Editing a nanobody against an HPP family protein

A glutamate in a short helix near the start of the chain is the landmark of this site, on an HPP family protein from Methanosarcina. The binder is a nanobody, and both chains are numbered sequentially as shown. Every structure here comes from a model, and every effect on binding is computed from it, with nothing measured.

Target: MNVSEIMSEGPVSIKEGEFVTHARQLMRDHFLRGLIVVDEGNRLVGMLNDQDIMNVTSTRSNVTVSGYARQSPTITPDMDVVKAAKLMVQSKQNRVPVVKSTTDRTVMGILSDVDILRNADLPRNVSKTIEAIMTKKS

Starting nanobody: QVQLVEYGGGSVQAGGYLRLSCVASGSSISGYAMGWYRQAPGKERELVASILANGYPNYADSVKGRFTISRDNAKNTVYLQMNSLKPEDTAVYYCAARDARFGGEYYWGQGTQVTVSS

In silico complex, binder last:
């Protein structure tokens, strides 16, 4: 079972030079707790969390999102889903961008724990294994 | 609401070629990630090849270099070109569709038999 089988295409993203106020509006408008941050070439810069930008006061409207983007594990469309789920748990991220390859970080989509856990068409043995991994914490 | 019908299955000698088609109706496939799966008797269904809505393909290791997936959104059709067929490729082949925006529900075809004899 590969990431390409369960990932979502066309995720909402924001350019790295855009302001935090624009990111907050996108999160509100799309009911998102995190945004993909990209460069002008749609290459991954990082992930922006709502918690990180809620600490920025409204008086700092000229602050760009690039300073708040966090690193994500490298996930590719051909990666095994069980391996991807383990990386998400290890990094404590419930949403991770999917990039074309380790050397071409063009954003292909997004993988979320909710989409993994609720996909009814996954093979039963795979979904049970992922559920055990995603609910087990150290 | 998408309905899928597979065509092009049959019997062939090892080393031979087949081309499968999956014709969709009820909805355009342009917003769907599409795939070919196969199931041999007594085995679980496995991915053979998938193709994202943007056209990016992915293959199982066992078929890389031998099989090619493609899509023609204007004809609402997905293809699987199968070259250098082996007896272990013998299975029922299923077309599948998933809404590319979500981890949504898969829609399945009825399947087409592929038999490769030595």
């Amino acid at each position: 079972m590969n990431v390409s089988e369960i990932m979502s295409e066309g995720p909402v993203s924001i350019k790295e030079g855009e302001f935090v106020t624009h990111a907050r509006q996108l999160m509100r408008d799309h009911f998102l707790r995190g945004l993909i941050v990209v460069d002008e070439g749609n290459r991954l810069v990082g992930m922006l969390n709502d918690q990180d930008i809620m600490n920025v006061t409204s008086t700092r409207s000229n602050v760009t999102v690039s300073g708040y983007a966090r690193q994500s594990p490298t996930i590719t469309p051909d990666m095994d889903v069980v391996k991807a789920a383990k990386l998400m748990v290890q990094s404590k991220q419930n949403r991770v961008p999917v990039v074309k390859s380790t050397t071409d970080r063009t954003v292909m989509g997004i993988l979320s724990d909710v989409d993994i856990l609720r996909n009814a068409d996954l093979p039963r043995n795979v979904s049970k294994t992922i559920e055990a991994i995603m609910t087990k914490k150290s | 609401q998408v309905q899928l019908v597979e065509y092009g299955g049959g019997s062939v000698q090892a080393g031979g070629y087949l081309r499968l088609s999956c014709v969709a109706s009820g909805s355009s496939i342009s917003g769907y990630a599409m795939g070919w799966y196969r199931q041999a008797p007594g085995k679980e269904r496995e991915l053979v090849a998938s193709i994202l809505a943007n056209g990016y393909p992915n293959y199982a290791d066992s078929v890389k270099g031998r099989f090619t997936i493609s899509r023609d959104n204007a004809k609402n059709t997905v293809y699987l070109q199968m070259n250098s067929l082996k007896p272990e490729d013998t299975a029922v082949y299923y077309c599948a569709a998933r809404d590319a925006r979500f981890g949504g529900e898969y829609y399945w075809g009825q399947g087409t038999q592929v038999t490769v004899s030595s």

That glutamate is the target's E5, which meets the binder's framework residues Y37 and L47 and its CDR3 loop. The helix leads into a loop carrying target M7, S8 and E9, which faces CDR2 and CDR3. Each mutant below is made from the template, meaning the best design so far, and is compared with it. Edits always name binder residues.

Consider A53S/R98K. In CDR2, A53 hydrogen-bonds to target E9 through its backbone. In CDR3, R98 bonds to the backbone of target S4, E5 and M7 and lies against E5 and I6. Would these edits help or hurt the interaction?

Result: They are predicted to help, and this mutant becomes the template. S53 keeps the backbone bond and adds a side-chain bond to E9, while K98 bonds only to M7 in this model and binder N54 loses its backbone bond to E9. A small hydroxyl plausibly suits the carboxylate, but neither edit can be credited alone.

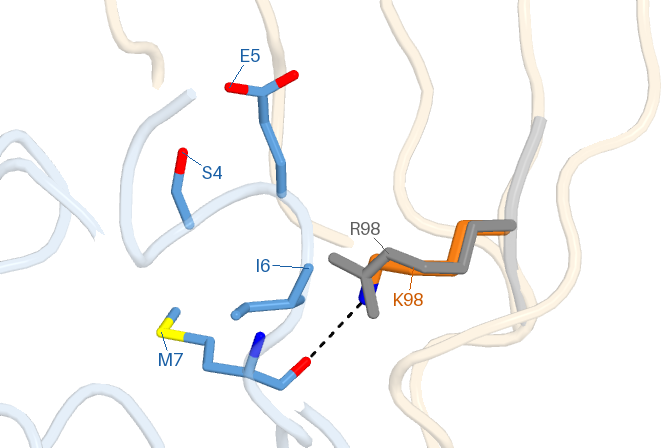
R98K beside target S4, E5, I6 and M7, with the old side chain gray, the new one orange and target residues blue. In every panel, a dashed line is a polar contact in that particular model; only those that persist from model to model count as bonds in the text.

Take L52A/G103Q. L52 in CDR2 rests on target M7 and E9, while G103 in CDR3 only grazes I6, M7, S8, D115 and R118. True or false: the pair strengthens binding.

Result: False; predicted binding gets much weaker, and the model finds no reliable pose. Alanine may give up nonpolar contact, or glutamine may crowd a spot that glycine fits.

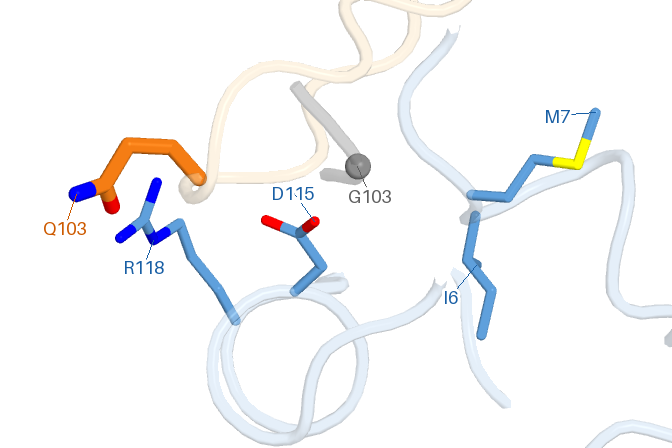
G103Q, overlaid on the template's pose, near target I6, M7, D115 and R118.

In CDR3, the backbone of R101 bonds to target S8, and Y106 bonds to the E5 backbone and leans on D121. Does R101M/Y106F compromise recognition of the target?

Result: Yes, severely, according to the prediction, which leaves the placement uncertain. Phenylalanine lacks the hydroxyl that bonds to E5, and methionine removes a positive charge near an acidic stretch. Either could matter.

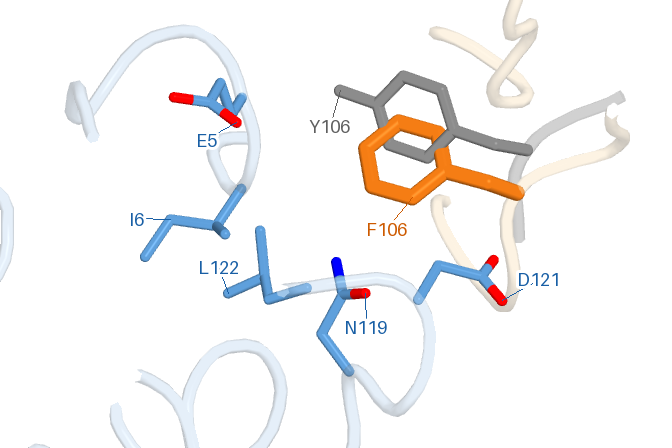
Y106F among target E5, I6, N119, D121 and L122.

Y56 in CDR2 lies against target K100 and M108, and A100 in CDR3 sits on target E9, bonding backbone to backbone. Would Y56W/A100G bind better or worse than the template?

Result: Far worse, as modelled, with no dependable pose. Tryptophan may be too large for its place, and glycine may loosen the backbone that pairs with E9.

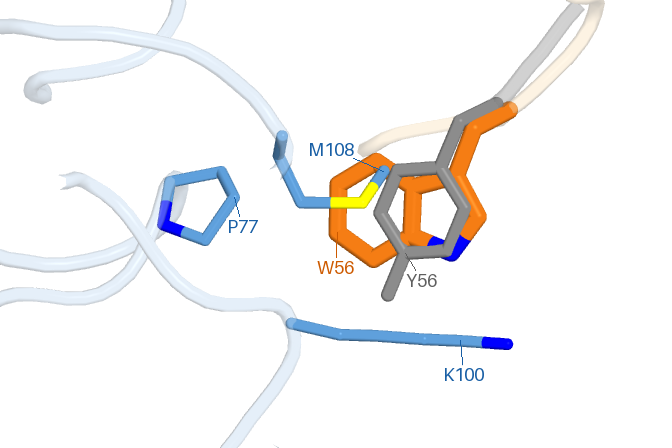
Y56W with target P77, K100 and M108.

Imagine a mutant that differs from the template only by L52I/A100G. Both old residues touch target E9, and L52 also covers M7. How would its affinity compare?

Result: Predicted affinity is much lower, and the binder has no settled position. Isoleucine changes the shape facing M7, while glycine takes away a methyl group beside E9. This pair cannot show which costs more.

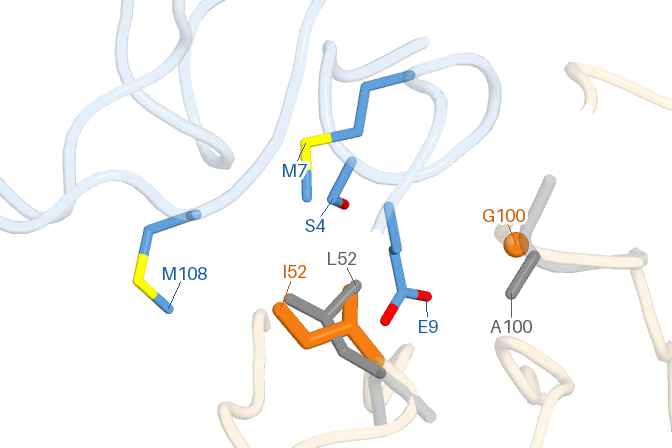
L52I/A100G near target S4, M7, E9 and M108.

Judge N54S/Y106P. N54 in CDR2 now just brushes target E9 and M108, whereas Y106 holds the E5 backbone and touches D121. Does binding drop?

Result: Yes, computed binding drops, and no trustworthy pose emerges. Proline cannot reproduce tyrosine's reach or hydrogen bond, which makes it the likelier cause, although N54S may contribute.

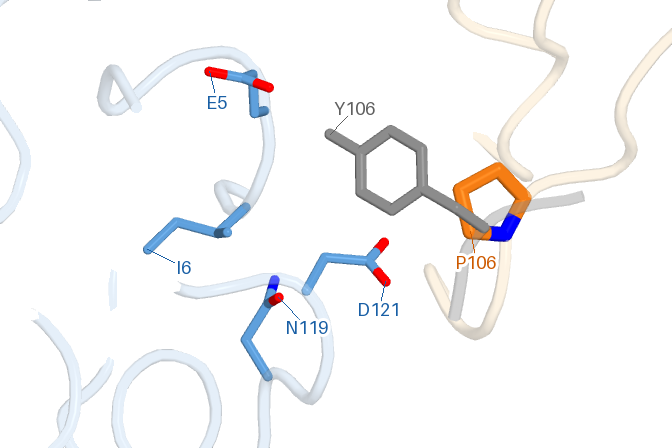
Y106P with target E5, I6, N119 and D121.

R101F/F102I alters neighbors in CDR3. R101 has its backbone bond to target S8, and F102 makes only glancing contact with M7 and S8. Would this help or hurt?

Result: It is expected to hurt badly, and the pose is unresolved. The old contacts do not explain this well, since a backbone bond could survive a side-chain swap. Lost charge or an altered loop shape is possible.

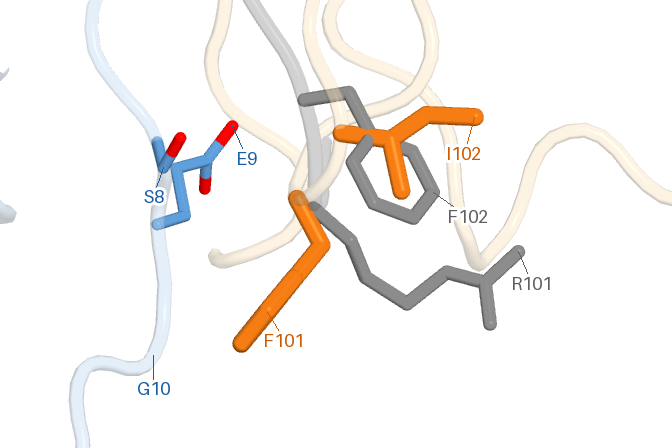
R101F/F102I, overlaid on the template's pose, beside target S8, E9 and G10.

A100L enlarges the CDR3 alanine that nestles against target E9 and pairs with its backbone. True or false: this strengthens binding.

Result: False; modelled binding is far weaker, with no convincing pose. This edit stands alone, so the loss belongs to it. Backbones must come close to bond, and leucine probably holds them apart.

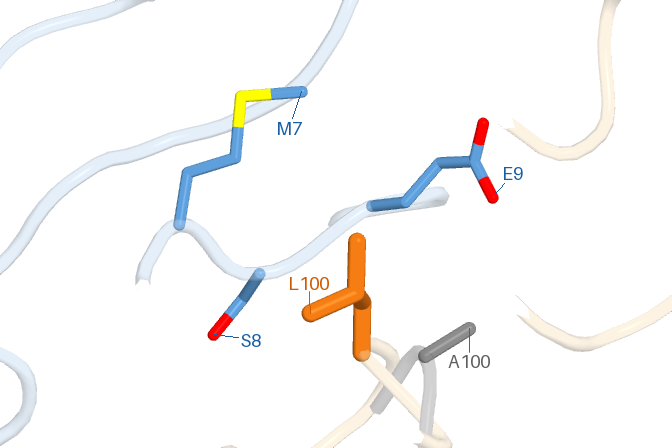
A100L facing target M7, S8 and E9.

S50 in CDR2 hydrogen-bonded to target S4 in the starting design but hardly touches it in the template. Does S50F compromise recognition?

Result: No, predicted recognition improves greatly, and this mutant is the new template, keeping A53S/R98K. F50 lies against target S4 and E5, and binder N58 gains a hydrogen bond to target N2. The ring probably fills space that serine left empty beside the helix. Even polar residues such as these offer carbon surface for a ring to cover.

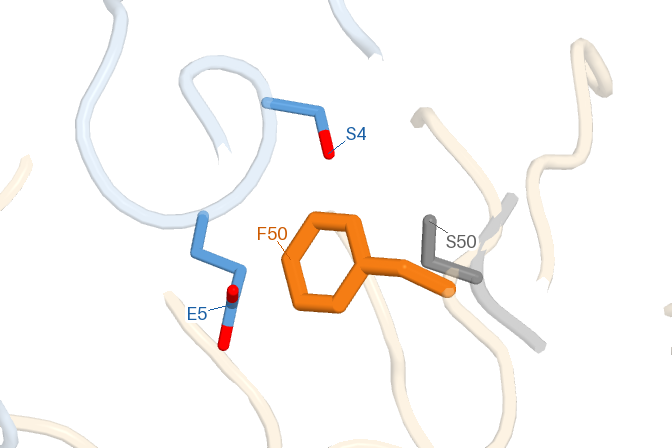
S50F against target S4 and E5.

S53 in CDR2 bonds to target E9 through both its backbone and its hydroxyl. Would S53Y bind better or worse than the template?

Result: Much worse in the prediction, which cannot place the binder with confidence. Tyrosine also has a hydroxyl, but carries it much farther out. Since alanine and serine both fit here, the position seems to need a small residue.

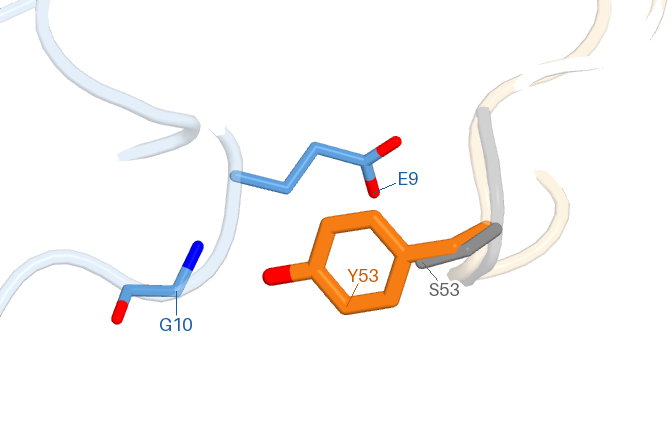
S53Y, overlaid on the template's pose, next to target E9 and G10.

Imagine changing the template only by Y56K/Y106R. Y56 contacts target K100 and M108, and Y106 contacts the E5 backbone and D121. How would affinity compare?

Result: Computed affinity is far lower, and no clear pose appears. Arginine near D121 might look attractive, but both rings are lost, and the new lysine may be repelled by target K100.

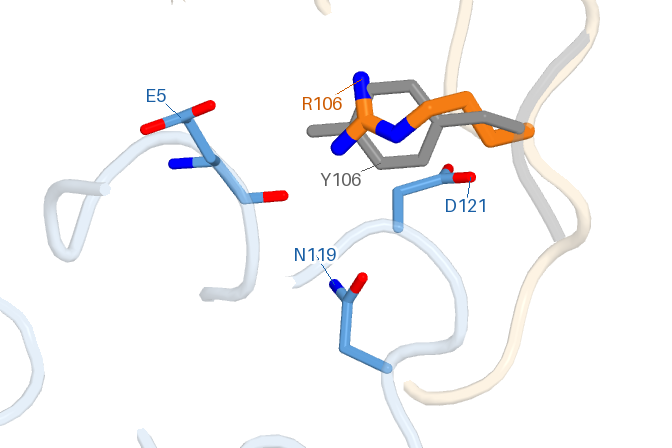
Y106R, overlaid on the template's pose, near target E5, N119 and D121.

Judge F50M/Y56R, both in CDR2. F50 covers target S4 and E5, and Y56 rests on K100 and M108. Does binding drop?

Result: Yes, it is predicted to drop steeply, with the placement in doubt. Flexible chains replace flat rings, and arginine brings positive charge toward target K100. The share of each edit is unknown.

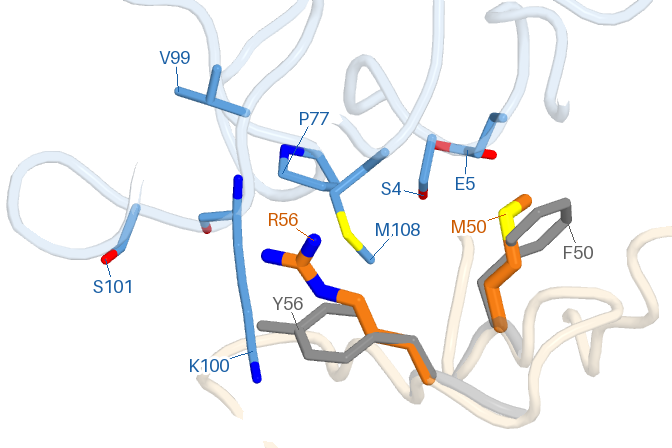
F50M/Y56R, overlaid on the template's pose, with target S4, E5, K100 and M108 among the residues drawn.

L52I, now by itself, swaps the CDR2 leucine on target M7 and E9 for its isomer. Would it help or hurt?

Result: It hurts greatly in the model, leaving no reliable pose. Size and hydrophobicity hardly change, so shape is the likely reason: isoleucine branches closer to the backbone. The earlier loss with L52I/A100G therefore need not have come from glycine.

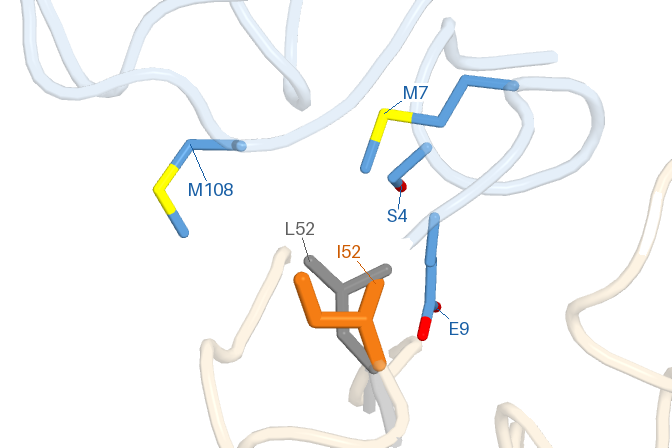
L52I beside target S4, M7, E9 and M108.

A100V puts a branched side chain in place of the alanine that touches target E9 and bonds to its backbone. True or false: this strengthens binding.

Result: False; predicted binding gets weaker. V100 keeps both kinds of contact with E9, but binder R101 loses its backbone bond to target S8. The added bulk may nudge the loop, a milder form of the crowding inferred for leucine.

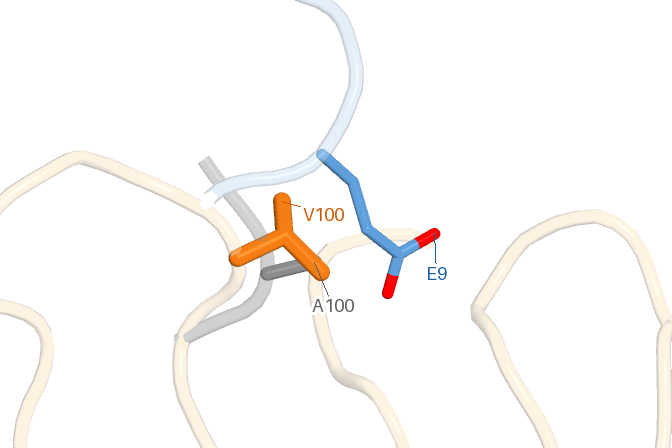
A100V with target E9.

F50S/Y106K replaces the ring on target S4 and E5 and the tyrosine that spans the E5 backbone and D121. Does it compromise recognition?

Result: Yes, modelled recognition suffers heavily. S50 bonds to S4, but K106 only skims E5. Binder K98 gains contact with target I6, while the bonds from binder N58 to N2 and from R101 to S8 disappear. A serine hydrogen bond apparently cannot make up for losing both rings.

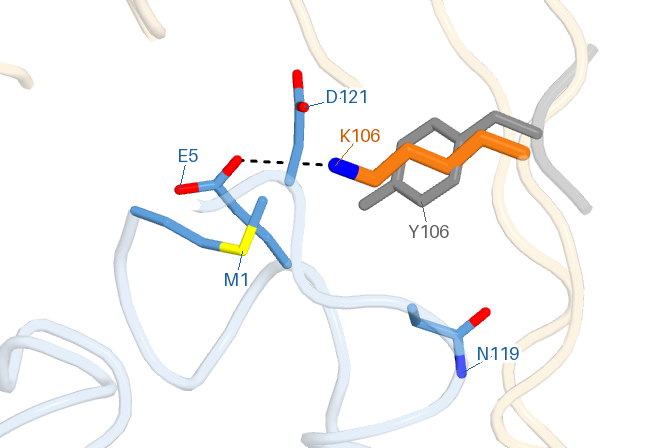
Y106K among target M1, E5, N119 and D121.

F50S/Y106P changes the same positions, where F50 lies on target S4 and E5 and Y106 meets E5 and D121. Would it bind better or worse than the template?

Result: Far worse, by prediction. S50 again bonds to S4, and P106 makes no lasting target contact. Binder N58 loses its bonds to N2 and S4, and K98 its bond to M7. Undoing S50F probably explains part of the loss, so proline's share is unclear.

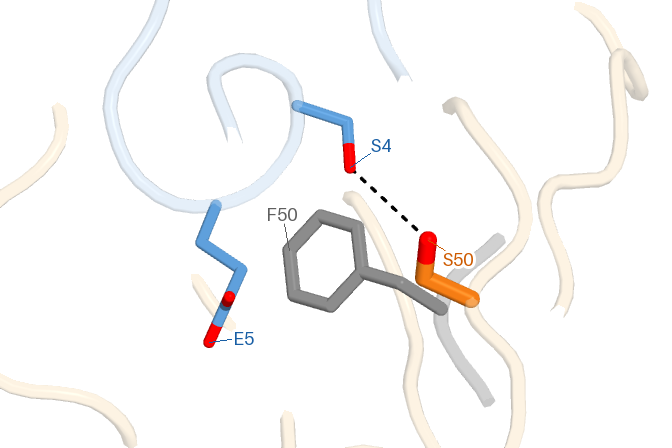
F50S next to target S4 and E5.

In the current template, K98 in CDR3 bonds to the backbone of target S4, E5 and M7 and lies along E5. Imagine K98I as the only difference. How would affinity compare?

Result: Expected affinity is much lower, with no credible pose. Lysine and arginine can both donate hydrogen bonds to the carbonyls exposed at the end of a helix. Isoleucine's side chain cannot, and probably leaves them without a partner.

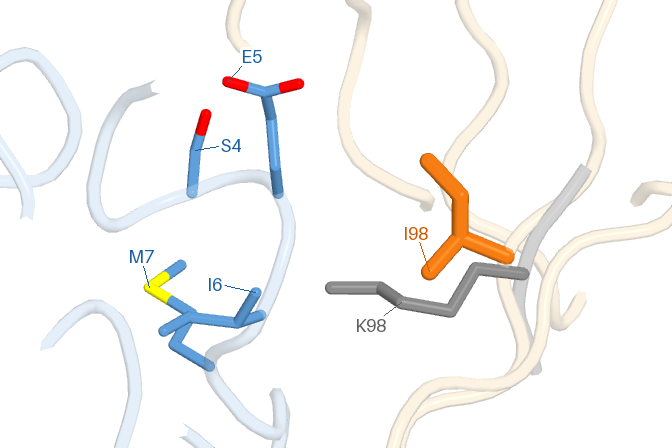
K98I, overlaid on the template's pose, with target S4, E5, I6 and M7.

Judge Y56R alone, which replaces the CDR2 ring resting on target K100 and M108. Does binding drop?

Result: Yes, computed binding falls sharply, and the pose is uncertain. This edit could thus account for the F50M/Y56R loss by itself. Tyrosine's fit against the lysine and methionine chains seems hard to replace, and like charges may add to the cost.

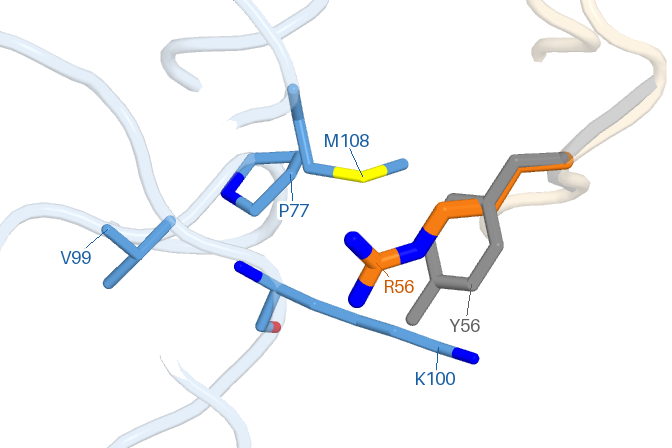
Y56R, overlaid on the template's pose, near target P77, V99, K100 and M108.

The best design overall carries S50F/A53S/R98K. It is predicted to bind far better than the starting nanobody, and its modelled interface is moderately confident.

Final nanobody: QVQLVEYGGGSVQAGGYLRLSCVASGSSISGYAMGWYRQAPGKERELVAFILSNGYPNYADSVKGRFTISRDNAKNTVYLQMNSLKPEDTAVYYCAAKDARFGGEYYWGQGTQVTVSS

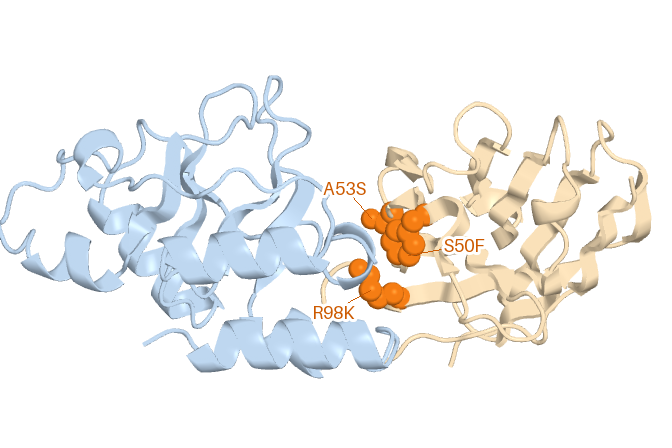
The whole final complex, with the target pale blue, the binder pale orange and the side chains that differ from the start as orange spheres.

What does this target want from a binder? Around its helix, the predictions favor phenylalanine at binder position 50, covering S4 and E5, and a long, positively charged hydrogen-bond donor at 98 for the backbone carbonyls. Binder Y37, L47 and N58 also contact this end of the target but were never varied. Along the target's M7 to E9 loop, they favor leucine at 52, a small residue such as serine at 53, and alanine at 100, with the backbone of R101 reaching S8. At the flanks they favor tyrosine at 56, against target K100 and M108, and at 106, between E5 and D121, although 101 and 106 were only changed alongside other edits.

The predictions argue most directly against extra bulk at 53 or 100, isoleucine at 52 or 98, and arginine at 56. They favor filling the space beside the helix while leaving the close approach to E9 uncrowded.